Antibody Fv variants against a Streptomyces NfeD-like protein

The target is an NfeD-like C-terminal domain-containing protein from Streptomyces.

Target sequence: MTRGMAEWAHGRTGRTVTWPAPDAYVLVDGVLLRMVPEPPGLPPGTPVIVRHDRARRLPVAQEDTGAAAG

Starting Fv, with heavy (HC) and light (LC) chains each numbered sequentially: VH: EVQLVQSGAEVKKPGASVKVSCKASGYTLTDYLMHWVRQAPGQGLEWIGYIHPLIDDITYRRKFQGRVTMTADTSTSTVYMELSSLRSEDTAVYYCARNADPSISLEYWGQGTLVTVSS VL: DVQVTQSPSSLSASVGDRVTITCRSSQSTDEYFLRQGLSWYLHKPGKAPQLLIYEVSNRASGVPDRFSGSGSGTDFTLTISSLQPEDFATYYCQQVFFITVTFGQGTKVEIK

A model of the two together, with the target as the first chain:
């Protein structure tokens, strides 16, 4: 059940809502999920892309620098 | 020090609206979630919803959808909760609460605002 | 929505007693995404609720060592190792699942 949440969230976009310590809460399509921010310390309101890190078995909120990536 | 100071008690008639304020100090309002929670007489705690002023993210518990409006005024570091179409069962103490730094748990609470709805 | 049920609904105890309150969620929180959403609060009449435990087992700032939290899956426990006079209150667990915040119905701890 909760395993499906990791698969559901992977590849979706979201936005951080808390200061991380060290993990952040991320809003993804109306769901608040705890994730590891990459890089660490992302301030609240940061756009992210969710990635399920299978090696570490944990969800990662990767900073979406859209303009910088482009 | 973080403080949340709420507006005073209100007495309202059924069908009216109430707007409760929560003035925050000791932190940057836009960095945190602000929740509203109420407790009716003899009842437990009931979550109403939250607002995140920075990202304009607002969520209401389904039973309040359509009757509640949450707003923030960052220039005064104040959030508001307005509940409309009041009923006697809306009589309760209403609290604002801010999330904790390391989590979404409710670490700081206002002193509460009693709203009494009676005919 | 997630349902959160506390047990017992009330209990009577003496100063110095070990008190255990349980909280059962209708949804498992073992997944990393959800594990951090369970909290415990103390509430006295006429006062605002006070956060005791966040993220299952972490004490909030200023909370005495006699309070501890534990649990996994759907079952969580608040323990007060030696009840003090200021601990007579109603205790609530709180779960966040998705976007919804749900409080348990409360456990009233009364003086015997």
């Amino acid at each position: 059940m909760t395993r499906g949440m990791a698969e559901w969230a992977h590849g979706r976009t979201g936005r951080t809502v808390t200061w991380p310590a060290p993990d952040a809460y991320v809003l993804v399509d109306g769901v608040l999920l705890r994730m590891v921010p990459e890089p660490p310390g992302l301030p609240p309101g940061t756009p992210v892309i969710v990635r399920h890190d299978r090696a570490r078995r944990l969800p990662v909120a990767q900073e979406d620098t859209g303009a910088a990536a482009g | 020090e973080v403080q949340l100071v709420q507006s005073g008690a209100e007495v309202k008639k059924p069908g009216a609206s109430v707007k409760v304020s929560c003035k925050a100090s000791g932190y940057t309002l836009t960095d945190y979630l602000m929740h509203w929670v109420r407790q009716a007489p003899g009842q437990g705690l009931e979550w109403i919803g939250y607002i995140h002023p920075l990202i304009d993210d607002i969520t209401y518990r389904r039973k309040f959808q359509g009757r509640v409006t949450m707003t923030a005024d960052t220039s005064t570091s104040t959030v508001y909760m307005e509940l409309s179409s009041l009923r006697s069962e809306d009589t309760a103490v209403y609290y604002c609460a801010r999330n904790a730094d390391p989590s979404i748990s409710l670490e700081y609470w206002g002193q509460g605002t009693l709203v009494t709805v009676s005919s | 929505d997630v349902q959160v049920t506390q047990s017992p609904s009330s209990l009577s105890a003496s100063v110095g007693d070990r008190v255990t309150i349980t909280c059962r969620s209708s949804q498992s929180t073992d997944e990393y995404f959800l594990r951090q959403g369970l909290s415990w609060y103390l509430h006295k009449p006429g006062k605002a609720p006070q956060l005791l435990i966040y993220e299952v087992s972490n004490r909030a700032s200023g909370v005495p060592d006699r309070f501890s939290g534990s649990g996994s899956g759907t079952d969580f426990t608040l323990t007060i190792s030696s009840l003090q006079p200021e601990d007579f209150a109603t205790y609530y667990c709180q779960q966040v699942f998705f976007i919804t915040v749900t409080f348990g119905q409360g456990t009233k701890v009364e003086i015997k």

All structures and binding effects described here are computed predictions, and none has been measured.

1. Problem: Say we engineer HC I104L into the binder. Gain, loss, or no real change in predicted binding? Solution: No real change. Leucine keeps this CDR-H3 position against target Y25 and also reaches target L32, so either large aliphatic side chain seems to serve. The starting design remains the incumbent.

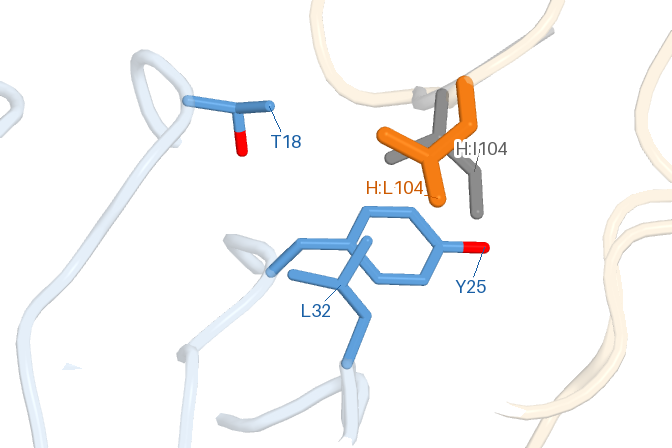
HC I104L with target T18, Y25 and L32, showing the old side chain in gray, the new in orange and the target residues in blue. These views use one predicted model apiece and draw its polar contacts as dashes; the description keeps to bonds found in a majority of the models.

2. Problem: Predict the direction in which LC F98W shifts affinity. Solution: Downward; modelled affinity drops. The CDR-L3 phenylalanine rests on target M5 and V31, whereas tryptophan yields no reliable model of the complex. Its larger ring may not fit this hydrophobic patch.

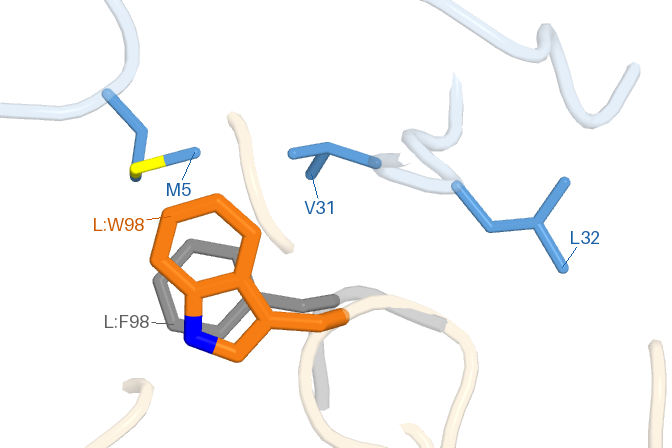
LC F98W with target M5, V31 and L32.

3. Problem: Is LC L34K deleterious to binding? Solution: No, it is predicted to be neutral. This CDR-L1 residue grazes target L33 as leucine and target R34 as lysine. Nearby, LC Y32 trades a hydrogen bond to target D23 for one to target H52, which may even out.

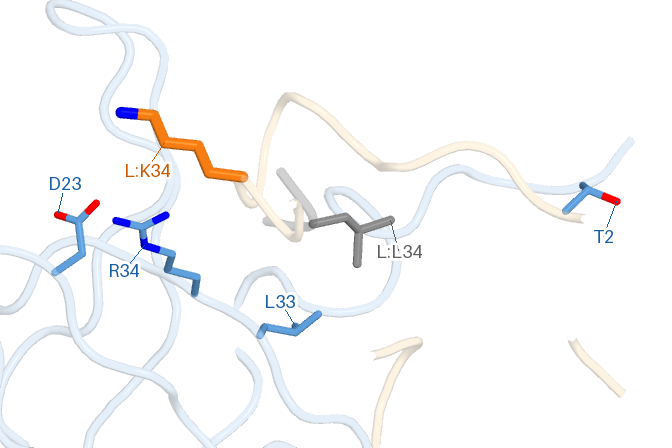
LC L34K with target T2, D23, L33 and R34.

4. Problem: Does HC D57A/LC F98V reduce affinity? Solution: No, computed affinity stays about level. Alanine only skims target L27, where aspartate packed, and valine replaces packing on target M5 and V31 with light contact at V31 and L32. These thinner contacts do not explain why the pair is tolerated.

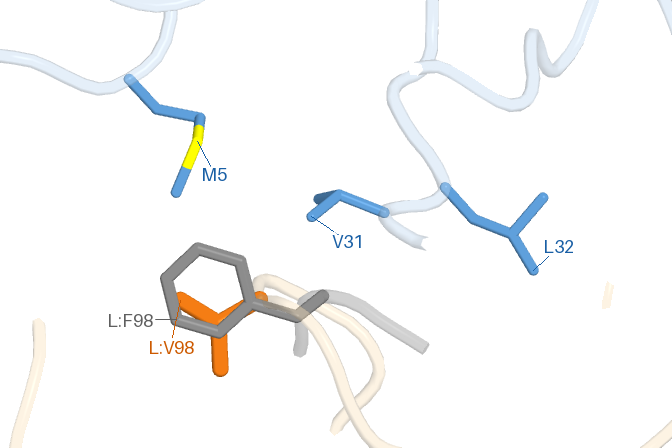
LC F98V with target M5, V31 and L32.

5. Problem: Does the LC Q36N variant bind more tightly than the incumbent? Solution: No, about as tightly, by prediction. Glutamine lies against target Y25 and R34, with a backbone hydrogen bond to Y25. The shorter asparagine hardly reaches either, though new packing of LC I99 on target L32 may compensate.

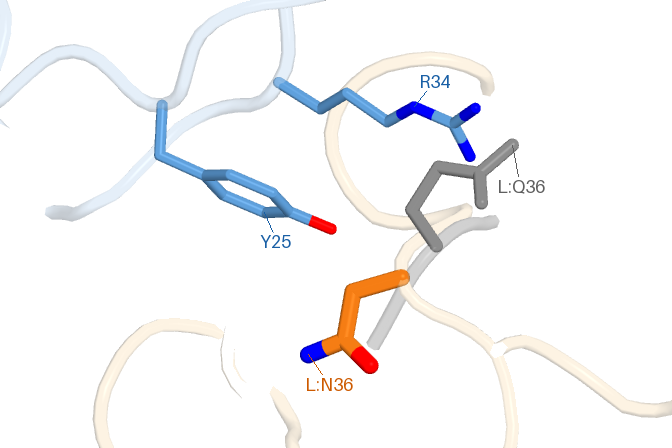
LC Q36N with target Y25 and R34.

6. Problem: Say we introduce HC I104S. Gain, loss, or no real change? Solution: A predicted loss. Isoleucine leans on target Y25, while the serine variant cannot be placed with confidence. A small polar group probably offers the aromatic ring too little hydrophobic surface.

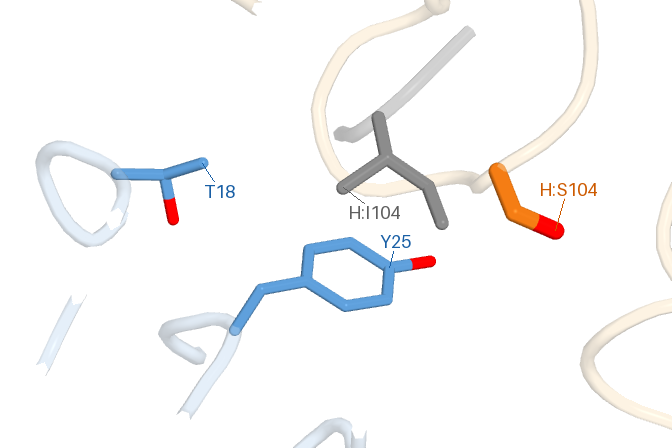
HC I104S with target T18 and Y25.

7. Problem: Predict which way HC D56S/LC Q36P shifts affinity. Solution: Downward; affinity is expected to fall. HC D56 has no stable target contact, whereas LC Q36 bonds to target Y25 through its backbone. Proline might distort that loop, but the bound structure is uncertain and neither change is tested alone.

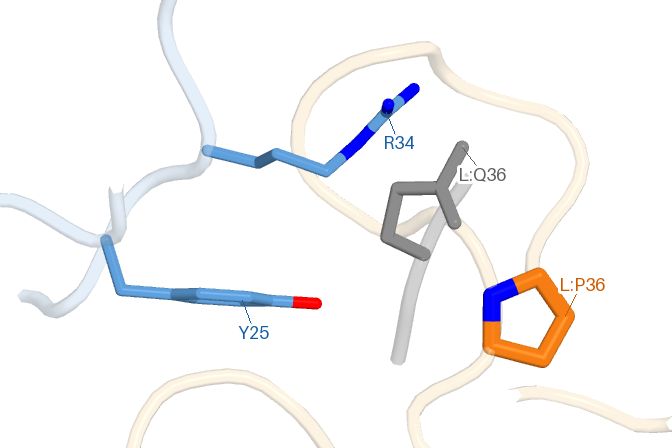
LC Q36P with target Y25 and R34.

8. Problem: Is HC L54I deleterious to binding? Solution: No, it is modelled as neutral. In CDR-H2, leucine brushes target P44 and G45, and isoleucine only G45. Branching apparently matters little at so light a contact.

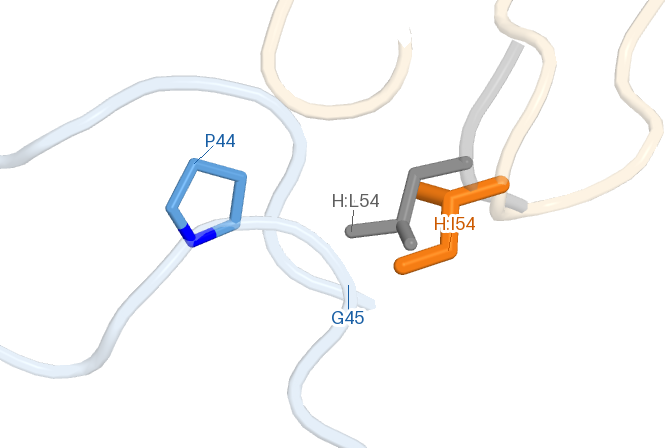
HC L54I with target P44 and G45.

9. Problem: Does HC L33F/LC R35Y reduce affinity? Solution: No, it raises predicted affinity, and this variant becomes the incumbent. Neither original residue engages the target steadily. Now phenylalanine packs against target V17, tyrosine grazes target R34, and HC L54 settles onto target G45. The phenyl ring may fill a hydrophobic gap, and removing arginine may ease repulsion from target R34, but the credit cannot be divided.

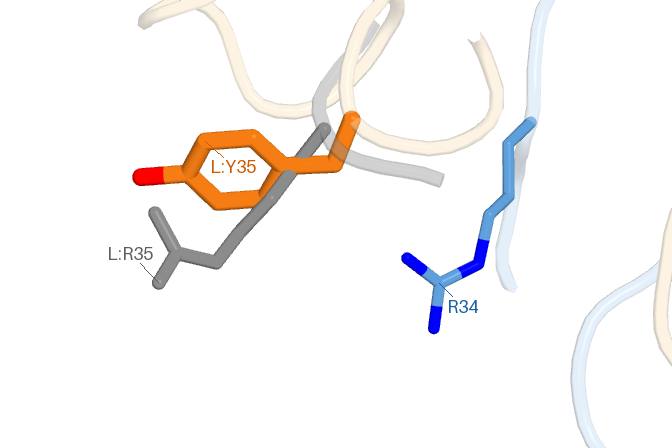
LC R35Y with target R34.

10. Problem: Does the HC I104V variant bind more tightly than the incumbent? Solution: No, it is predicted to bind less tightly. Isoleucine now contacts both target Y25 and L32; valine gives no dependable complex. With leucine tolerated and serine disfavored, the site seems to need reach as well as hydrophobicity.

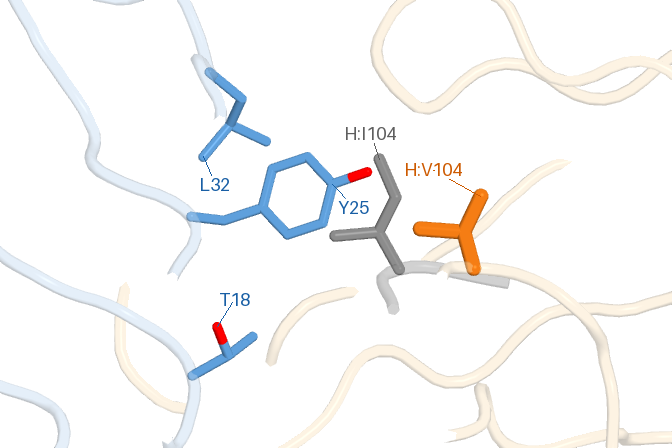
HC I104V with target T18, Y25 and L32.

11. Problem: Say we make HC D31K/LC Y32R. Gain, loss, or no real change? Solution: A loss in computed binding. HC D31 hydrogen-bonds to target W19, and LC Y32 to target D23. Two long, positive side chains may disrupt these bonds, but the variant's placement is uncertain and either change could be responsible.

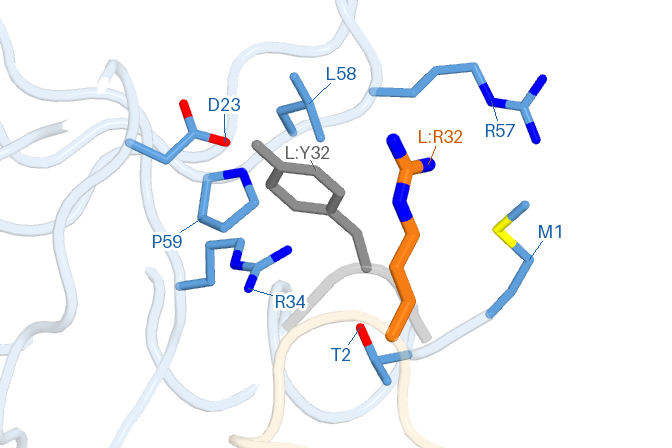
LC Y32R with target M1, T2, D23, R34, R57, L58 and P59.

12. Problem: Predict the direction in which LC V96L shifts affinity. Solution: Upward; modelled affinity rises, and the change joins the incumbent. Valine makes no lasting contact from CDR-L3, while leucine reaches target L32, which HC I104 gives up. The extra carbon plausibly lets it cover this hydrophobic strand residue better.

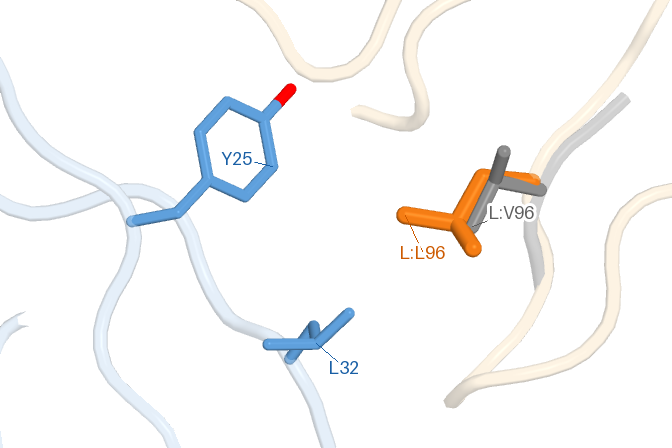
LC V96L with target Y25 and L32.

13. Problem: Is HC Y32W/Y50D deleterious to binding? Solution: Yes, severely so in the prediction. HC Y32 rests against target W19 and HC Y50 skims target L32; afterwards no trustworthy arrangement emerges. Crowding at the first site or a charge in the nonpolar surroundings of the second could explain it.

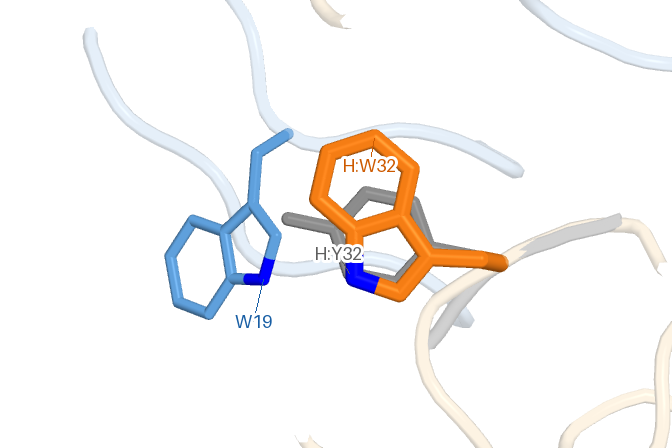
HC Y32W with target W19.

14. Problem: Does HC P102L reduce affinity? Solution: Yes, predicted affinity falls. The CDR-H3 proline fits against target P20 and A21, and leucine retains only A21. New CDR-L1 contacts with target Y25 and R34 do not offset the change, suggesting that proline's compact, rigid ring suits this target loop.

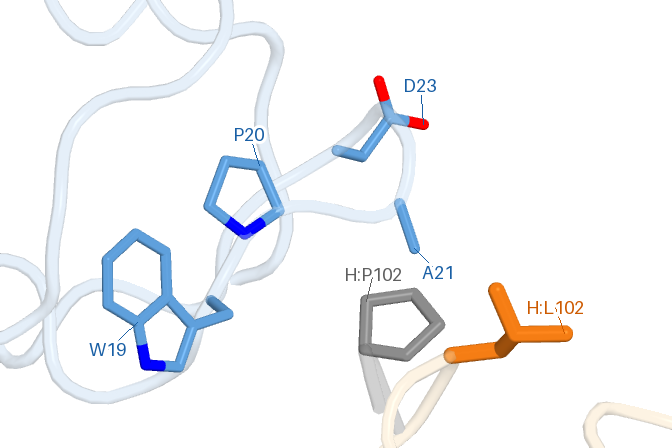
HC P102L with target W19, P20, A21 and D23.

15. Problem: Does the LC I99Y variant bind more tightly than the incumbent? Solution: No, far less tightly, as modelled. Isoleucine sits on target L32, whereas tyrosine meets target G30 instead. The long aromatic side chain probably cannot nestle where the aliphatic one does.

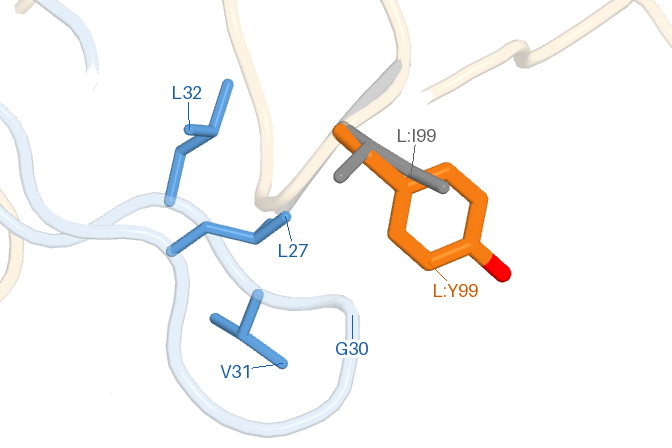
LC I99Y with target L27, G30, V31 and L32.

16. Problem: Say we engineer in HC D57L. Gain, loss, or no real change? Solution: A large predicted gain, making this variant the incumbent. Both residues contact target L27, but leucine offers it a nonpolar partner in place of a charge. HC D101 also gains contact with target W19, and LC I99 with target G30. Alanine brought no gain in variant 4, hinting that size matters too, although a second change accompanied it.

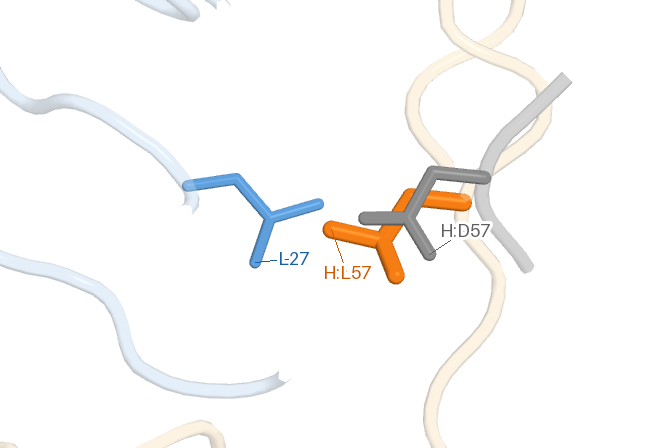
HC D57L with target L27.

17. Problem: Predict which way LC I99W shifts affinity. Solution: Downward; affinity is expected to drop sharply. Tryptophan exchanges isoleucine's contacts at target G30 and L32 for V31, and CDR-H3 loses contacts with target T18, W19 and P20. As with tyrosine, aromatic bulk seems to fit poorly, here perhaps displacing the binder.

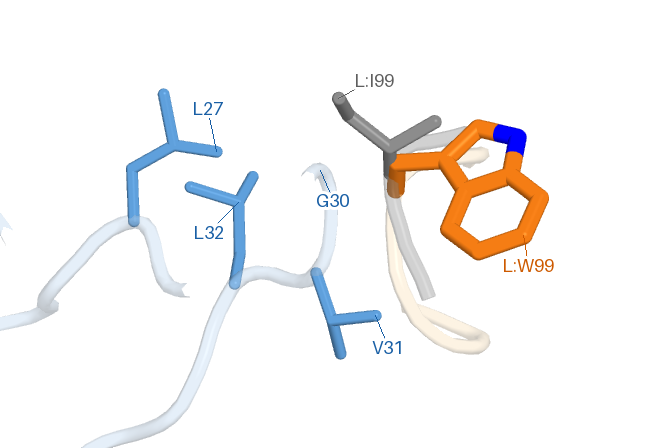
LC I99W with target L27, G30, V31 and L32.

18. Problem: Is LC F98M deleterious to binding? Solution: No, it is predicted to be neutral, and the incumbent stands. Methionine loses contact with target M5 but keeps the packing on target V31 and the main-chain hydrogen bond with target L32, which may be the more important interactions.

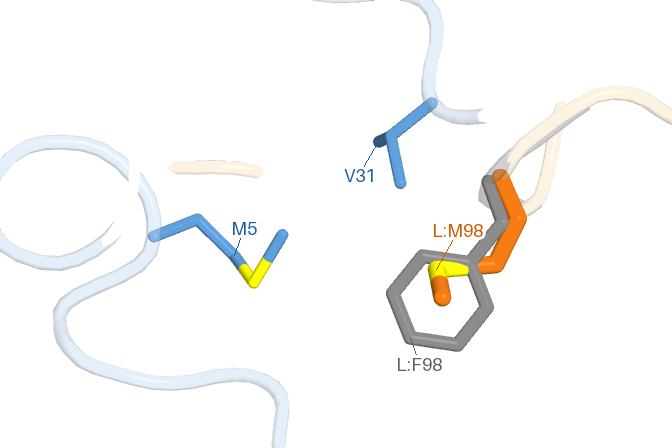
LC F98M with target M5 and V31.

The best design is variant 16, which carries HC L33F/D57L and LC R35Y/V96L and is predicted to bind far better than the starting Fv.

Final sequence: VH: EVQLVQSGAEVKKPGASVKVSCKASGYTLTDYFMHWVRQAPGQGLEWIGYIHPLIDLITYRRKFQGRVTMTADTSTSTVYMELSSLRSEDTAVYYCARNADPSISLEYWGQGTLVTVSS VL: DVQVTQSPSSLSASVGDRVTITCRSSQSTDEYFLYQGLSWYLHKPGKAPQLLIYEVSNRASGVPDRFSGSGSGTDFTLTISSLQPEDFATYYCQQLFFITVTFGQGTKVEIK

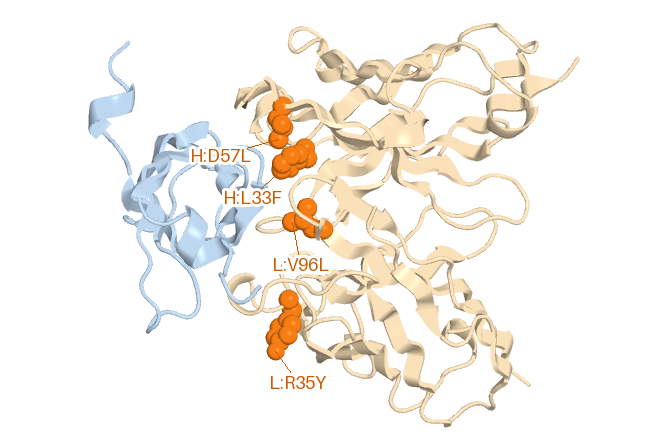
The final complex, with the target in pale blue, the binder in pale orange and side chains that differ from the start as orange spheres.

The predictions favor well-sized hydrophobic side chains over the target's strand residues Y25, L27, V31 and L32. That means leucine at HC 57 and LC 96, isoleucine or leucine at HC 104, isoleucine at LC 99, and phenylalanine or methionine at LC 98. HC F33, on target V17 and L32, is favored together with LC Y35.

Around this core, the modelled complex holds the target's V17 to A21 loop through HC D31, Y32, H52 and P102, mixing hydrogen bonds with ring packing. LC D30 and F33 meet target M5, while polar LC Q36 and acidic LC E55 engage target Y25 and R34, with E55 forming a salt bridge to the arginine.

The predictions disfavor large aromatics at LC 99, tryptophan at LC 98, short side chains at HC 104, leucine at HC 102 and aspartate beside target L27. They also count against HC D56S/LC Q36P, HC D31K/LC Y32R and especially HC Y32W/Y50D, each judged only as a pair.